# Nanobody design against a DUF3168 domain-containing protein

A site that mixes strand, helix and loop poses several chemical problems at once. Backbone groups need hydrogen-bond partners, nonpolar side chains favor shelter from water, and charges are costly to bury. Here that site belongs to a DUF3168 domain-containing protein from Chryseobacterium, and the binder is a nanobody. All structures and binding outcomes below are computed predictions, not measurements.

Target sequence: MSLTEKFDRKRAAQAGQQDGDSAKDYPKGGTIRYVSFVMLDGKREFFCYADLVRCEFNPEKNEIVLTFRGVASVSLKGQNLLLLYEQFQNQIPRQVICADKRYKDLNSENESFVFEIIIYAI

Starting nanobody: QVKLEESGGGSVQAGGSLRLSCAASGHISSNYAVGWFRQVPGKEREGVARISSGDGDTWYADSVRDRFTISQDNAKNTVYLQMNSLKLEDTAIYYCTLLIFEKDVVGPLELVWGQGTQVTVSS

A model of the two together, with the target as the first chain:
Amino acid sequence: MSLTEKFDRKRAAQAGQQDGDSAKDYPKGGTIRYVSFVMLDGKREFFCYADLVRCEFNPEKNEIVLTFRGVASVSLKGQNLLLLYEQFQNQIPRQVICADKRYKDLNSENESFVFEIIIYAI
Amino acid sequence: QVKLEESGGGSVQAGGSLRLSCAASGHISSNYAVGWFRQVPGKEREGVARISSGDGDTWYADSVRDRFTISQDNAKNTVYLQMNSLKLEDTAIYYCTLLIFEKDVVGPLELVWGQGTQVTVSS
């Protein structure tokens, strides 16, 4: 079991607990959720999950493309991105860190690893 | 601030063995892994082995699989790399590294490097 796999299981279990609401007749409490993308050089950008209208996973390209309506499209390239796709579906990641490809050798086949982030601003 | 101190490097004849140690000091309150990288001058660092703090899960580069064993002693906050059947191509500076992870963060939040220890294999 890899470090990322262990870490992702922990995060998925915790996320499944947070919104097990009994509040059927009133809106969910209003915490604005963001996700931050951290580039190799340390630059950071964050986006509001409320604007995330599409997440595409292309297994042949090992690529996720996120569409933030009216703001940007974000391309993520890496390894084992299906787990990350599922995490986005549940709005789990608060931060995605782009890491040097040299560190990919520390990953298992079931860990998400991101080595390229490209942001296409609108 | 976590600090790493490597020891156990030195010179050995081909076919011999060495054991590297990586002692961690400071507070580690998150999930983490300890890895070993090596670097031959003029080449990029390459991953050698890693061990996860919790379940002890391991990974090895193909070039060292079945010859090197990584292990941990949690009581001493120390990770070991046992290197057997050493070859000339194992000559390098060996670096211990700590990868720190955090809930809801994809990728390592922090990387901490040791200063390196020289391993020299001669015929």
């Amino acid at each position: 079991m890899s470090l990322t796999e262990k870490f992702d299981r922990k995060r998925a279990a915790q996320a499944g607990q947070q919104d097990g609401d009994s509040a059927k007749d009133y809106p969910k409490g209003g915490t604005i959720r963001y996700v931050s993308f951290v580039m190799l050089d340390g630059k950071r950008e964050f986006f509001c999950y409320a604007d995330l209208v599409r997440c595409e996973f292309n297994p042949e390209k090992n690529e996720i493309v996120l569409t933030f309506r009216g703001v940007a499209s974000v391309s993520l390239k890496g390894q084992n991105l299906l787990l990350l796709y599922e995490q986005f579906q549940n709005q789990i990641p608060r931060q995605v860190i782009c890491a040097d490809k040299r560190y990919k050798d520390l990953n298992s086949e079931n860990e998400s690893f991101v080595f390229e982030i490209i942001i296409y601003a609108i | 601030q976590v600090k790493l101190e490597e020891s156990g490097g030195g010179s050995v004849q081909a076919g011999g063995s060495l054991r590297l140690s990586c002692a961690a000091s400071g507070h580690i309150s998150s999930n983490y892994a300890v890895g070993w990288f090596r670097q031959v001058p003029g080449k990029e660092r390459e991953g050698v082995a890693r061990i996860s703090s919790g379940d002890g899960d391991t990974w090895y580069a193909d070039s060292v699989r079945d010859r090197f064993t990584i292990s941990q002693d949690n009581a001493k906050n120390t990770v070991y790399l046992q290197m057997n059947s050493l070859k000339l191509e194992d000559t390098a500076i060996y670096y211990c590294t700590l990868l720190i992870f955090e809930k809801d963060v994809v990728g390592p939040l922090e990387l901490v490097w040791g200063q390196g220890t020289q391993v020299t294999v001669s015929s």

Numbering runs sequentially along each chain, not by an antibody scheme. Each design edits the parent, the best nanobody so far, and its edits carry forward only where stated.

## CDR3 and the target strand

What do A33V, F101W and D104S do together? Binder Ala33 and Phe101 have no steady contacts, while Asp104 rests against target Ile92 and Arg94, pairing backbones with Arg94.

Result: The modelled interaction gets weaker. Val33 makes no steady contact, and Trp101 only grazes target Asn107 and Glu111. Ser104 adds a backbone hydrogen bond to target Gln95 but leaves Ile92. Lost packing may contribute, though no edit is isolated.

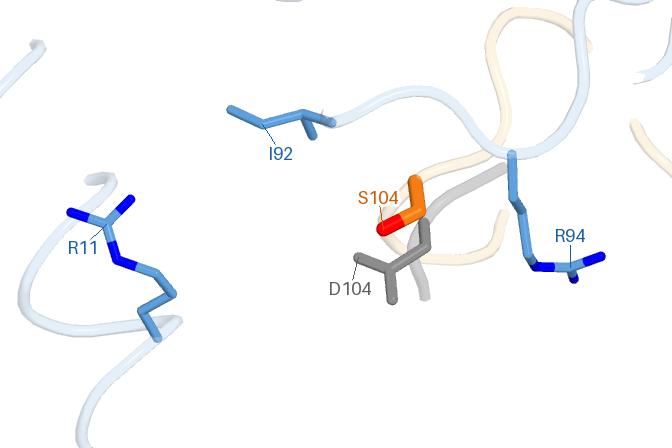
D104S, with the old side chain gray, the new one orange, and target Arg11, Ile92 and Arg94 blue. The close-ups each come from a single predicted structure, whose polar contacts are dashed; a bond that most other predictions lack is treated as absent in the text.

How does G107A fare, given that binder Gly107 only brushes target Ile97?

Result: It is predicted to diminish binding. Ala107 packs against Ile97, and binder Asp104 gains a backbone bond to target Gln95, but the pose shifts. Binder Val105 and Val106 lose packing with target Arg94 and Pro93, respectively. The loop may need glycine's flexibility or small size.

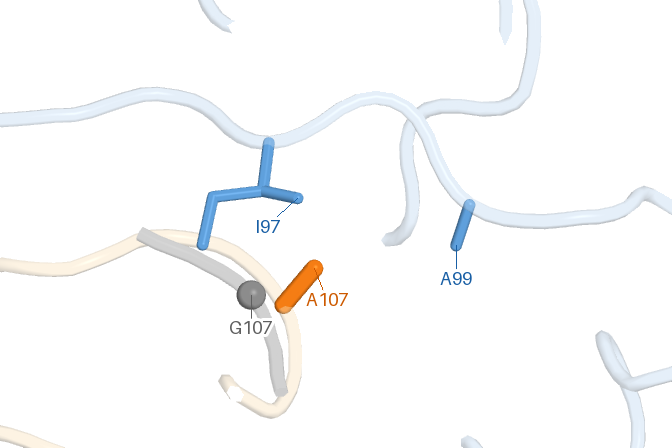
G107A beside target Ile97 and Ala99, with the old binder overlaid on the new pose.

What follows from K103R with P108G? Binder Lys103 lightly touches target Arg11, Gln14 and Arg94, and binder Pro108 skims target Ile97 and Ala99.

Result: The pair is predicted to be damaging. In a shifted pose, Arg103 grazes target Ile92 and Gly108 grazes target Ile97. Binder Asp104 gains a salt bridge to target Arg94 and a backbone bond to Gln95, but losing proline's rigidity may cost more.

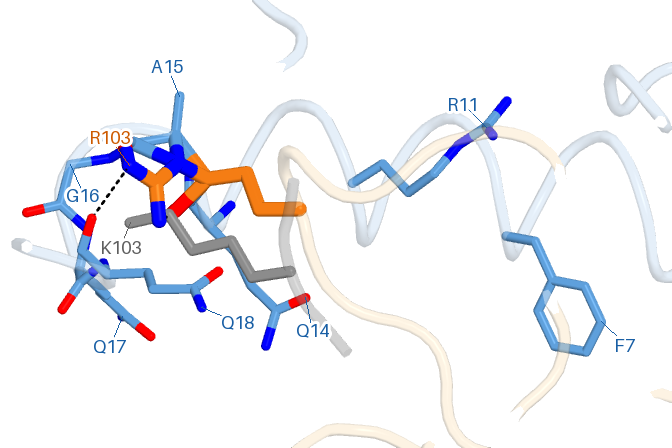
K103R with nearby target residues, including Phe7, Arg11 and Gln14.

What about R50F, K103L and V106I? Binder Arg50 packs against target Leu106, hydrogen-bonds to its backbone and forms a salt bridge with Glu111. Binder Lys103 is peripheral, while Val106 nestles among target Leu84, Pro93 and Val96 and pairs backbones with Gln95 and Ile97.

Result: The modelled interaction gets far weaker. No reliable pose emerges, so contacts cannot show which edit is responsible.

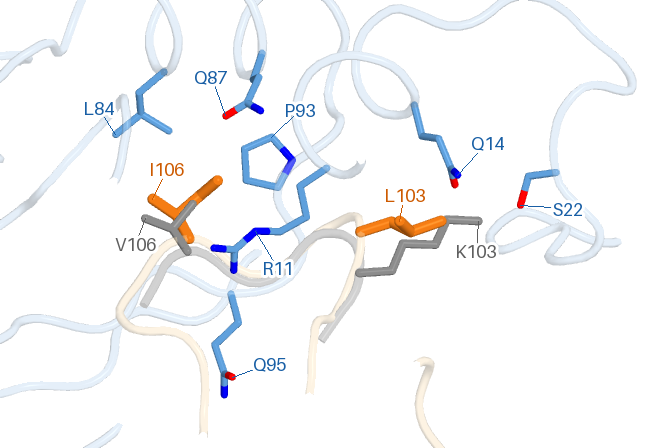
V106I and K103L with target residues including Arg11, Leu84, Pro93 and Gln95.

What happens when E102D shortens binder Glu102, the salt-bridge partner of target Arg94?

Result: The edit is predicted to be tolerated, with no clear gain. Asp102 keeps the bridge, suggesting that either acid can reach.

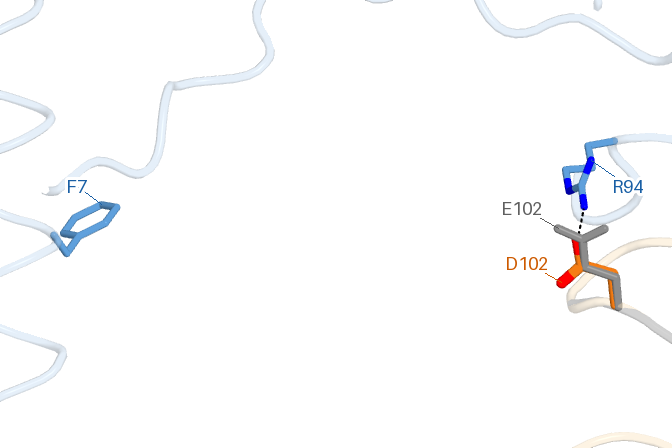
E102D with target Phe7 and Arg94.

## CDR2 and the CDR3 backbone

How do R50Q and S52D affect the design? Binder Arg50 engages target Leu106 and Glu111, whereas binder Ser52 has no steady partner.

Result: They are predicted to diminish binding. The pose moves, Gln50 merely brushes target Leu106 and Asn107, and Asp52 finds no partner. Losing arginine's contacts is a plausible cause, though the added acid may also matter.

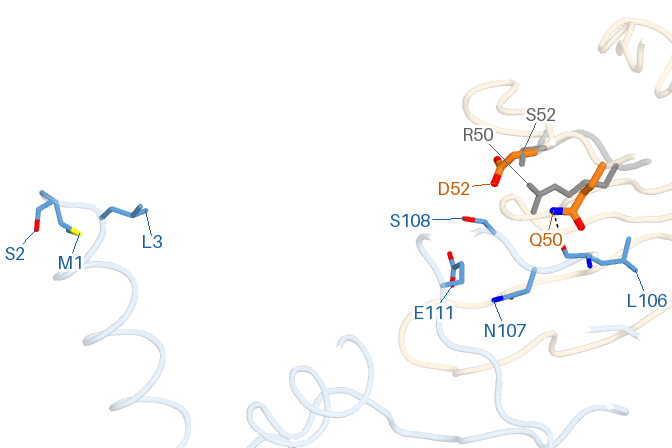
R50Q and S52D with target residues including Leu106, Asn107, Ser108 and Glu111.

What comes of S53A with D104F? Binder Ser53 makes no steady contact, and Asp104 lies against target Ile92 and Arg94.

Result: Predicted binding is about unchanged. Ala53 stays unengaged, and binder Val105 loses its packing with Arg94. Phe104 retains the Ile92 contact and the backbone bond to Arg94, which suggests that this position does not require a charge.

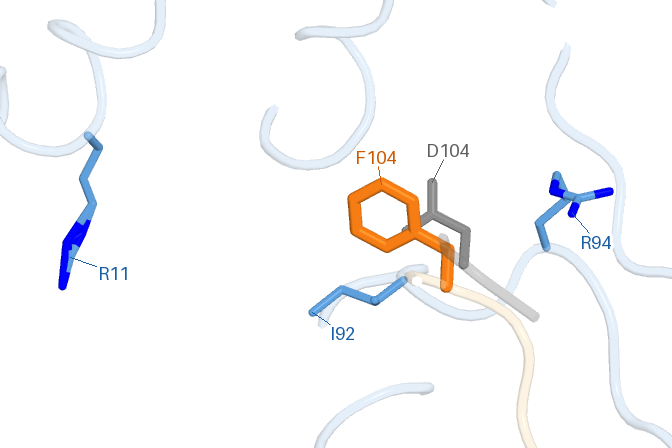
D104F with target Arg11, Ile92 and Arg94.

## Around target Tyr103 and Arg94

What is the effect of L111I, where binder Leu111 leans on target Tyr103?

Result: It is predicted to be advantageous, and the edit joins the parent. Ile111 still meets Tyr103, and binder Trp113 gains a hydrogen bond to that tyrosine. Branching nearer the backbone may improve the local fit, even though binder Arg45 now approaches the like charge of target Arg102.

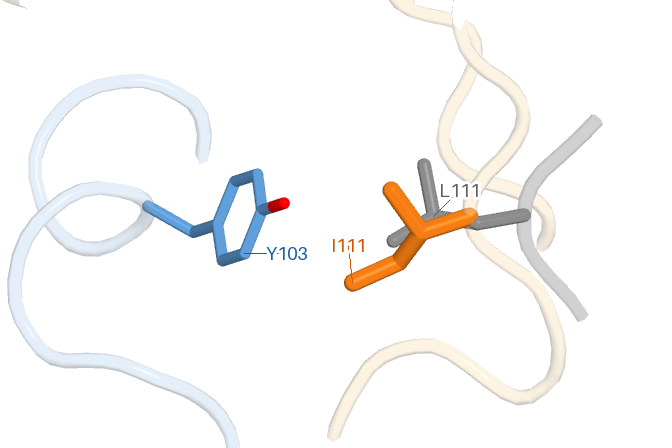
L111I beside target Tyr103.

How do D104E and V106Y fare? Binder Asp104 contacts target Ile92 and the Arg94 backbone, while binder Val106 sits against target Leu84, Pro93 and Val96.

Result: The modelled interaction gets weaker. Glu104 preserves the old contacts. Tyr106 keeps its backbone bonds and gains packing and a hydrogen bond with target Gln87, but loses Val96. The larger ring may fit this nonpolar patch less well, although the edits are not separated.

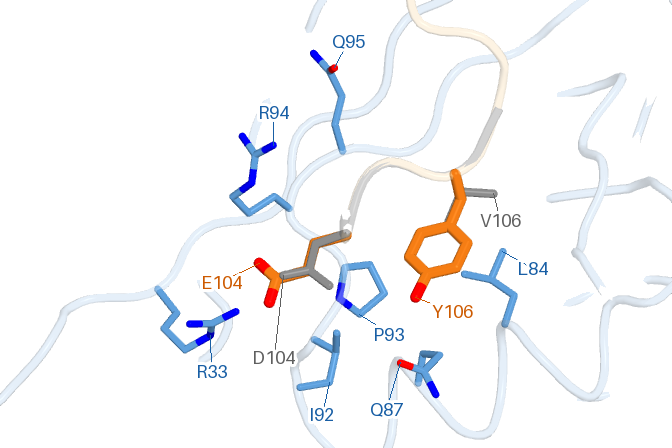
V106Y and D104E with target residues including Leu84, Gln87, Ile92 and Pro93.

What do E102W and I111T do? Binder Glu102 pairs its charge with target Arg94, and binder Ile111 packs against target Tyr103.

Result: They are predicted to be severely damaging, and the nanobody cannot be placed with confidence. Removing a salt bridge while making a nonpolar contact smaller and more polar could explain this, but their shares are unknown.

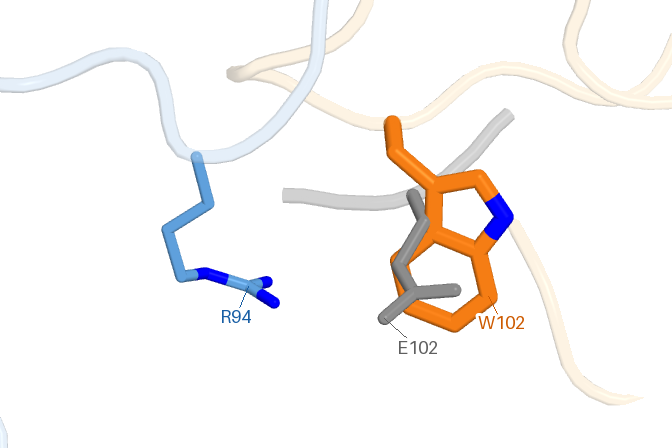
E102W near target Arg94, with the variant overlaid on the parent's pose.

## Around target Leu106 and Ile97

What does G35A change, given that binder Gly35 in CDR1 scarcely reaches target Leu106?

Result: It is predicted to be tolerated, and the parent stays. Ala35 packs against Leu106, and binder Trp59 bonds to the backbone of target Asp105. However, the shifted pose costs binder Leu99 its Leu106 contact and binder Trp113 its bond to target Tyr103. Gains and losses seem to cancel.

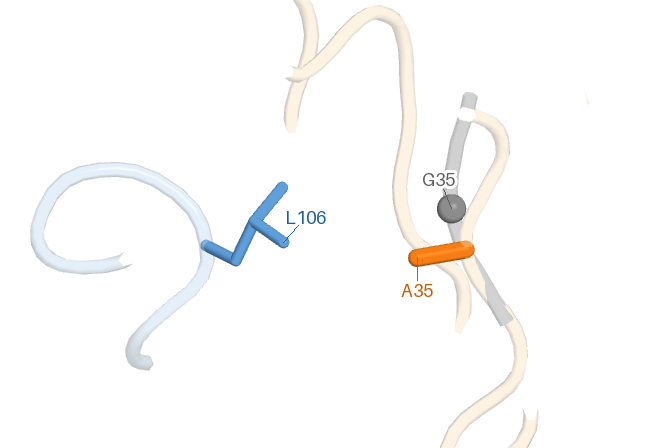
G35A beside target Leu106.

What follows from A33I with D104N? Binder Ala33 has no steady contact, and Asp104 meets target Ile92 and the Arg94 backbone.

Result: The pair is predicted to boost binding, and both edits carry forward. Ile33 reaches target Asn107, while Asn104 keeps the old contacts. Binder Arg50 gains a bond to the Asn107 backbone, and binder Leu99 packs against target Tyr103. Isoleucine may span a gap that the earlier valine does not, though neither edit is tested alone.

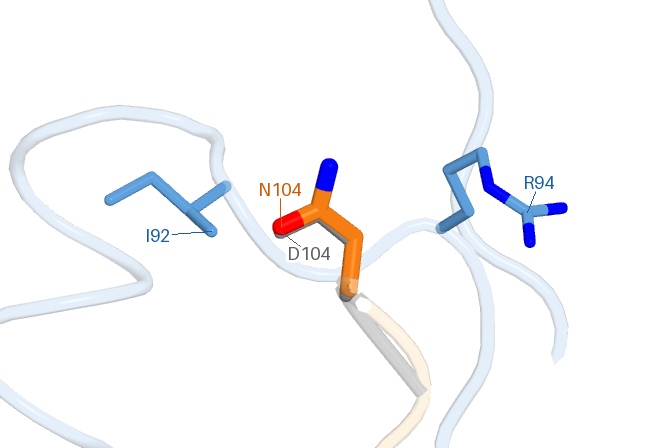
D104N with target Ile92 and Arg94.

How does the design respond to N31R, S52I and L109I? Binder Asn31 and Ser52 lack steady contacts, and Leu109 grazes target Gln95 and Ile97.

Result: The modelled interaction gets stronger, and all three enter the parent. In a shifted pose, Arg31, Ile52 and Ile109 pack against target Glu111, Ser108 and Ile97, respectively. A broader contact surface probably explains their joint benefit.

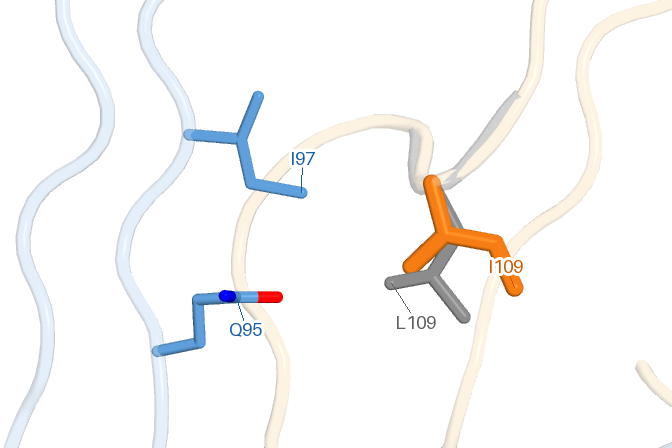
L109I near target Gln95 and Ile97, with the old binder overlaid on the new pose.

What about I28V with R50P? Binder Ile28 has no steady partner, while Arg50 packs against target Leu106 and bonds to its backbone.

Result: They are predicted to diminish binding sharply. Neither new residue makes steady contact. The pose shifts toward target Lys6 and Phe7, and binder Ile33, Ile52 and Trp59 lose their packing. Proline is the likelier cause, since it cannot donate the hydrogen bond and may distort its own strand.

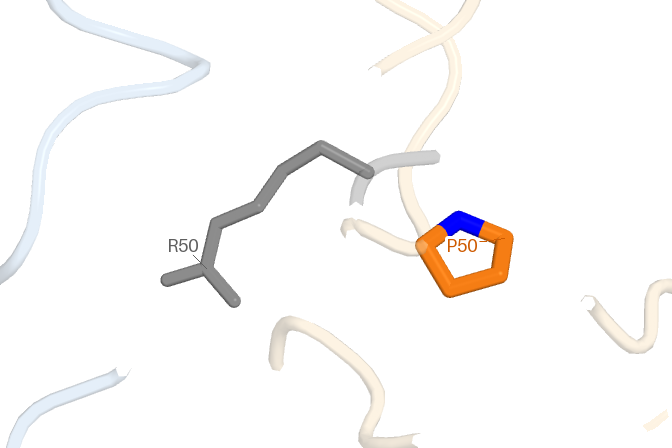
R50P with the old binder overlaid on the new pose and no target residue close enough to draw.

What does P108E do, where binder Pro108 now rests on target Ala99?

Result: The modelled interaction gets much weaker. Glu108 only skims target Ile97, Ala99 and Tyr103. As the pose moves, binder Ile33 leaves target Leu106, while binder Leu99 loses its packing and Trp113 its hydrogen bond with Tyr103. Together with the earlier glycine design, this suggests that proline holds the loop in shape.

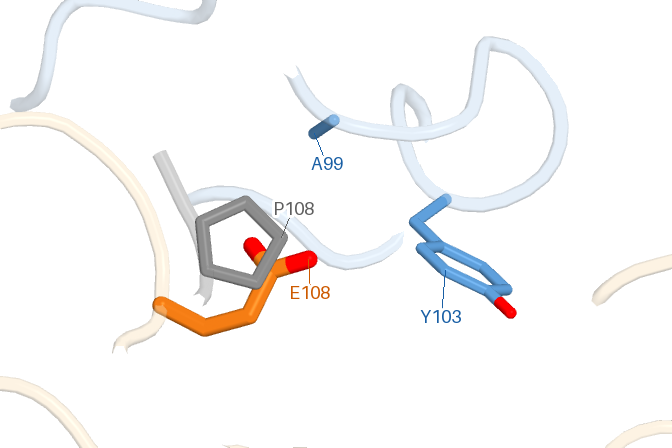
P108E with target Ala99 and Tyr103.

## The whole interface

The best design carries N31R, A33I, S52I, D104N, L109I and L111I. It is predicted to bind far better than the start, with a confidently modelled interface.

Final nanobody: QVKLEESGGGSVQAGGSLRLSCAASGHISSRYIVGWFRQVPGKEREGVARIISGDGDTWYADSVRDRFTISQDNAKNTVYLQMNSLKLEDTAIYYCTLLIFEKNVVGPIEIVWGQGTQVTVSS

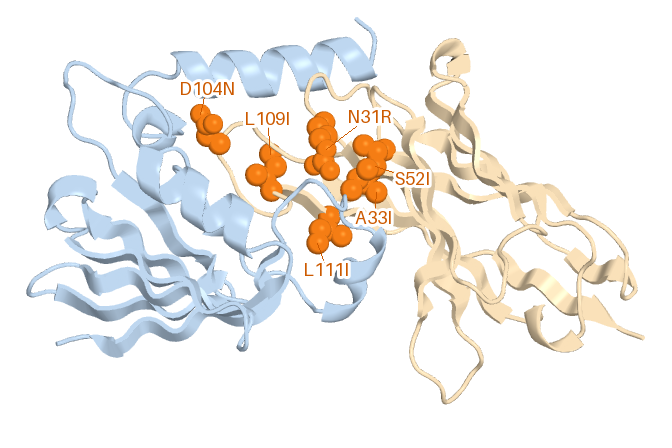
The final complex, with the target pale blue, the binder pale orange and side chains that differ from the start as orange spheres.

The predictions favor a CDR3 whose positions 104 and 106 pair backbones with target Arg94, Gln95 and Ile97. Binder position 104 accepts varied side chains, while compact, nonpolar Val106 appears to suit target Leu84 and Val96. An acid at binder position 102 complements target Arg94, and binder Val105 and Ile109 cover target Ile97.

They also favor nonpolar and aromatic packing around target Tyr103 and Leu106, supplied by binder Ile33, Phe37, Leu99, Ile111 and Trp113. Binder Arg50 donates a hydrogen bond to the target backbone, while Arg31, Ile52 and Trp59 extend the rim.

The predictions argue against replacing binder Gly107 or Pro108. Less certainly, because these edits come in combinations, they disfavor replacing Arg50, enlarging Val106, or removing the acid at 102 while making position 111 polar.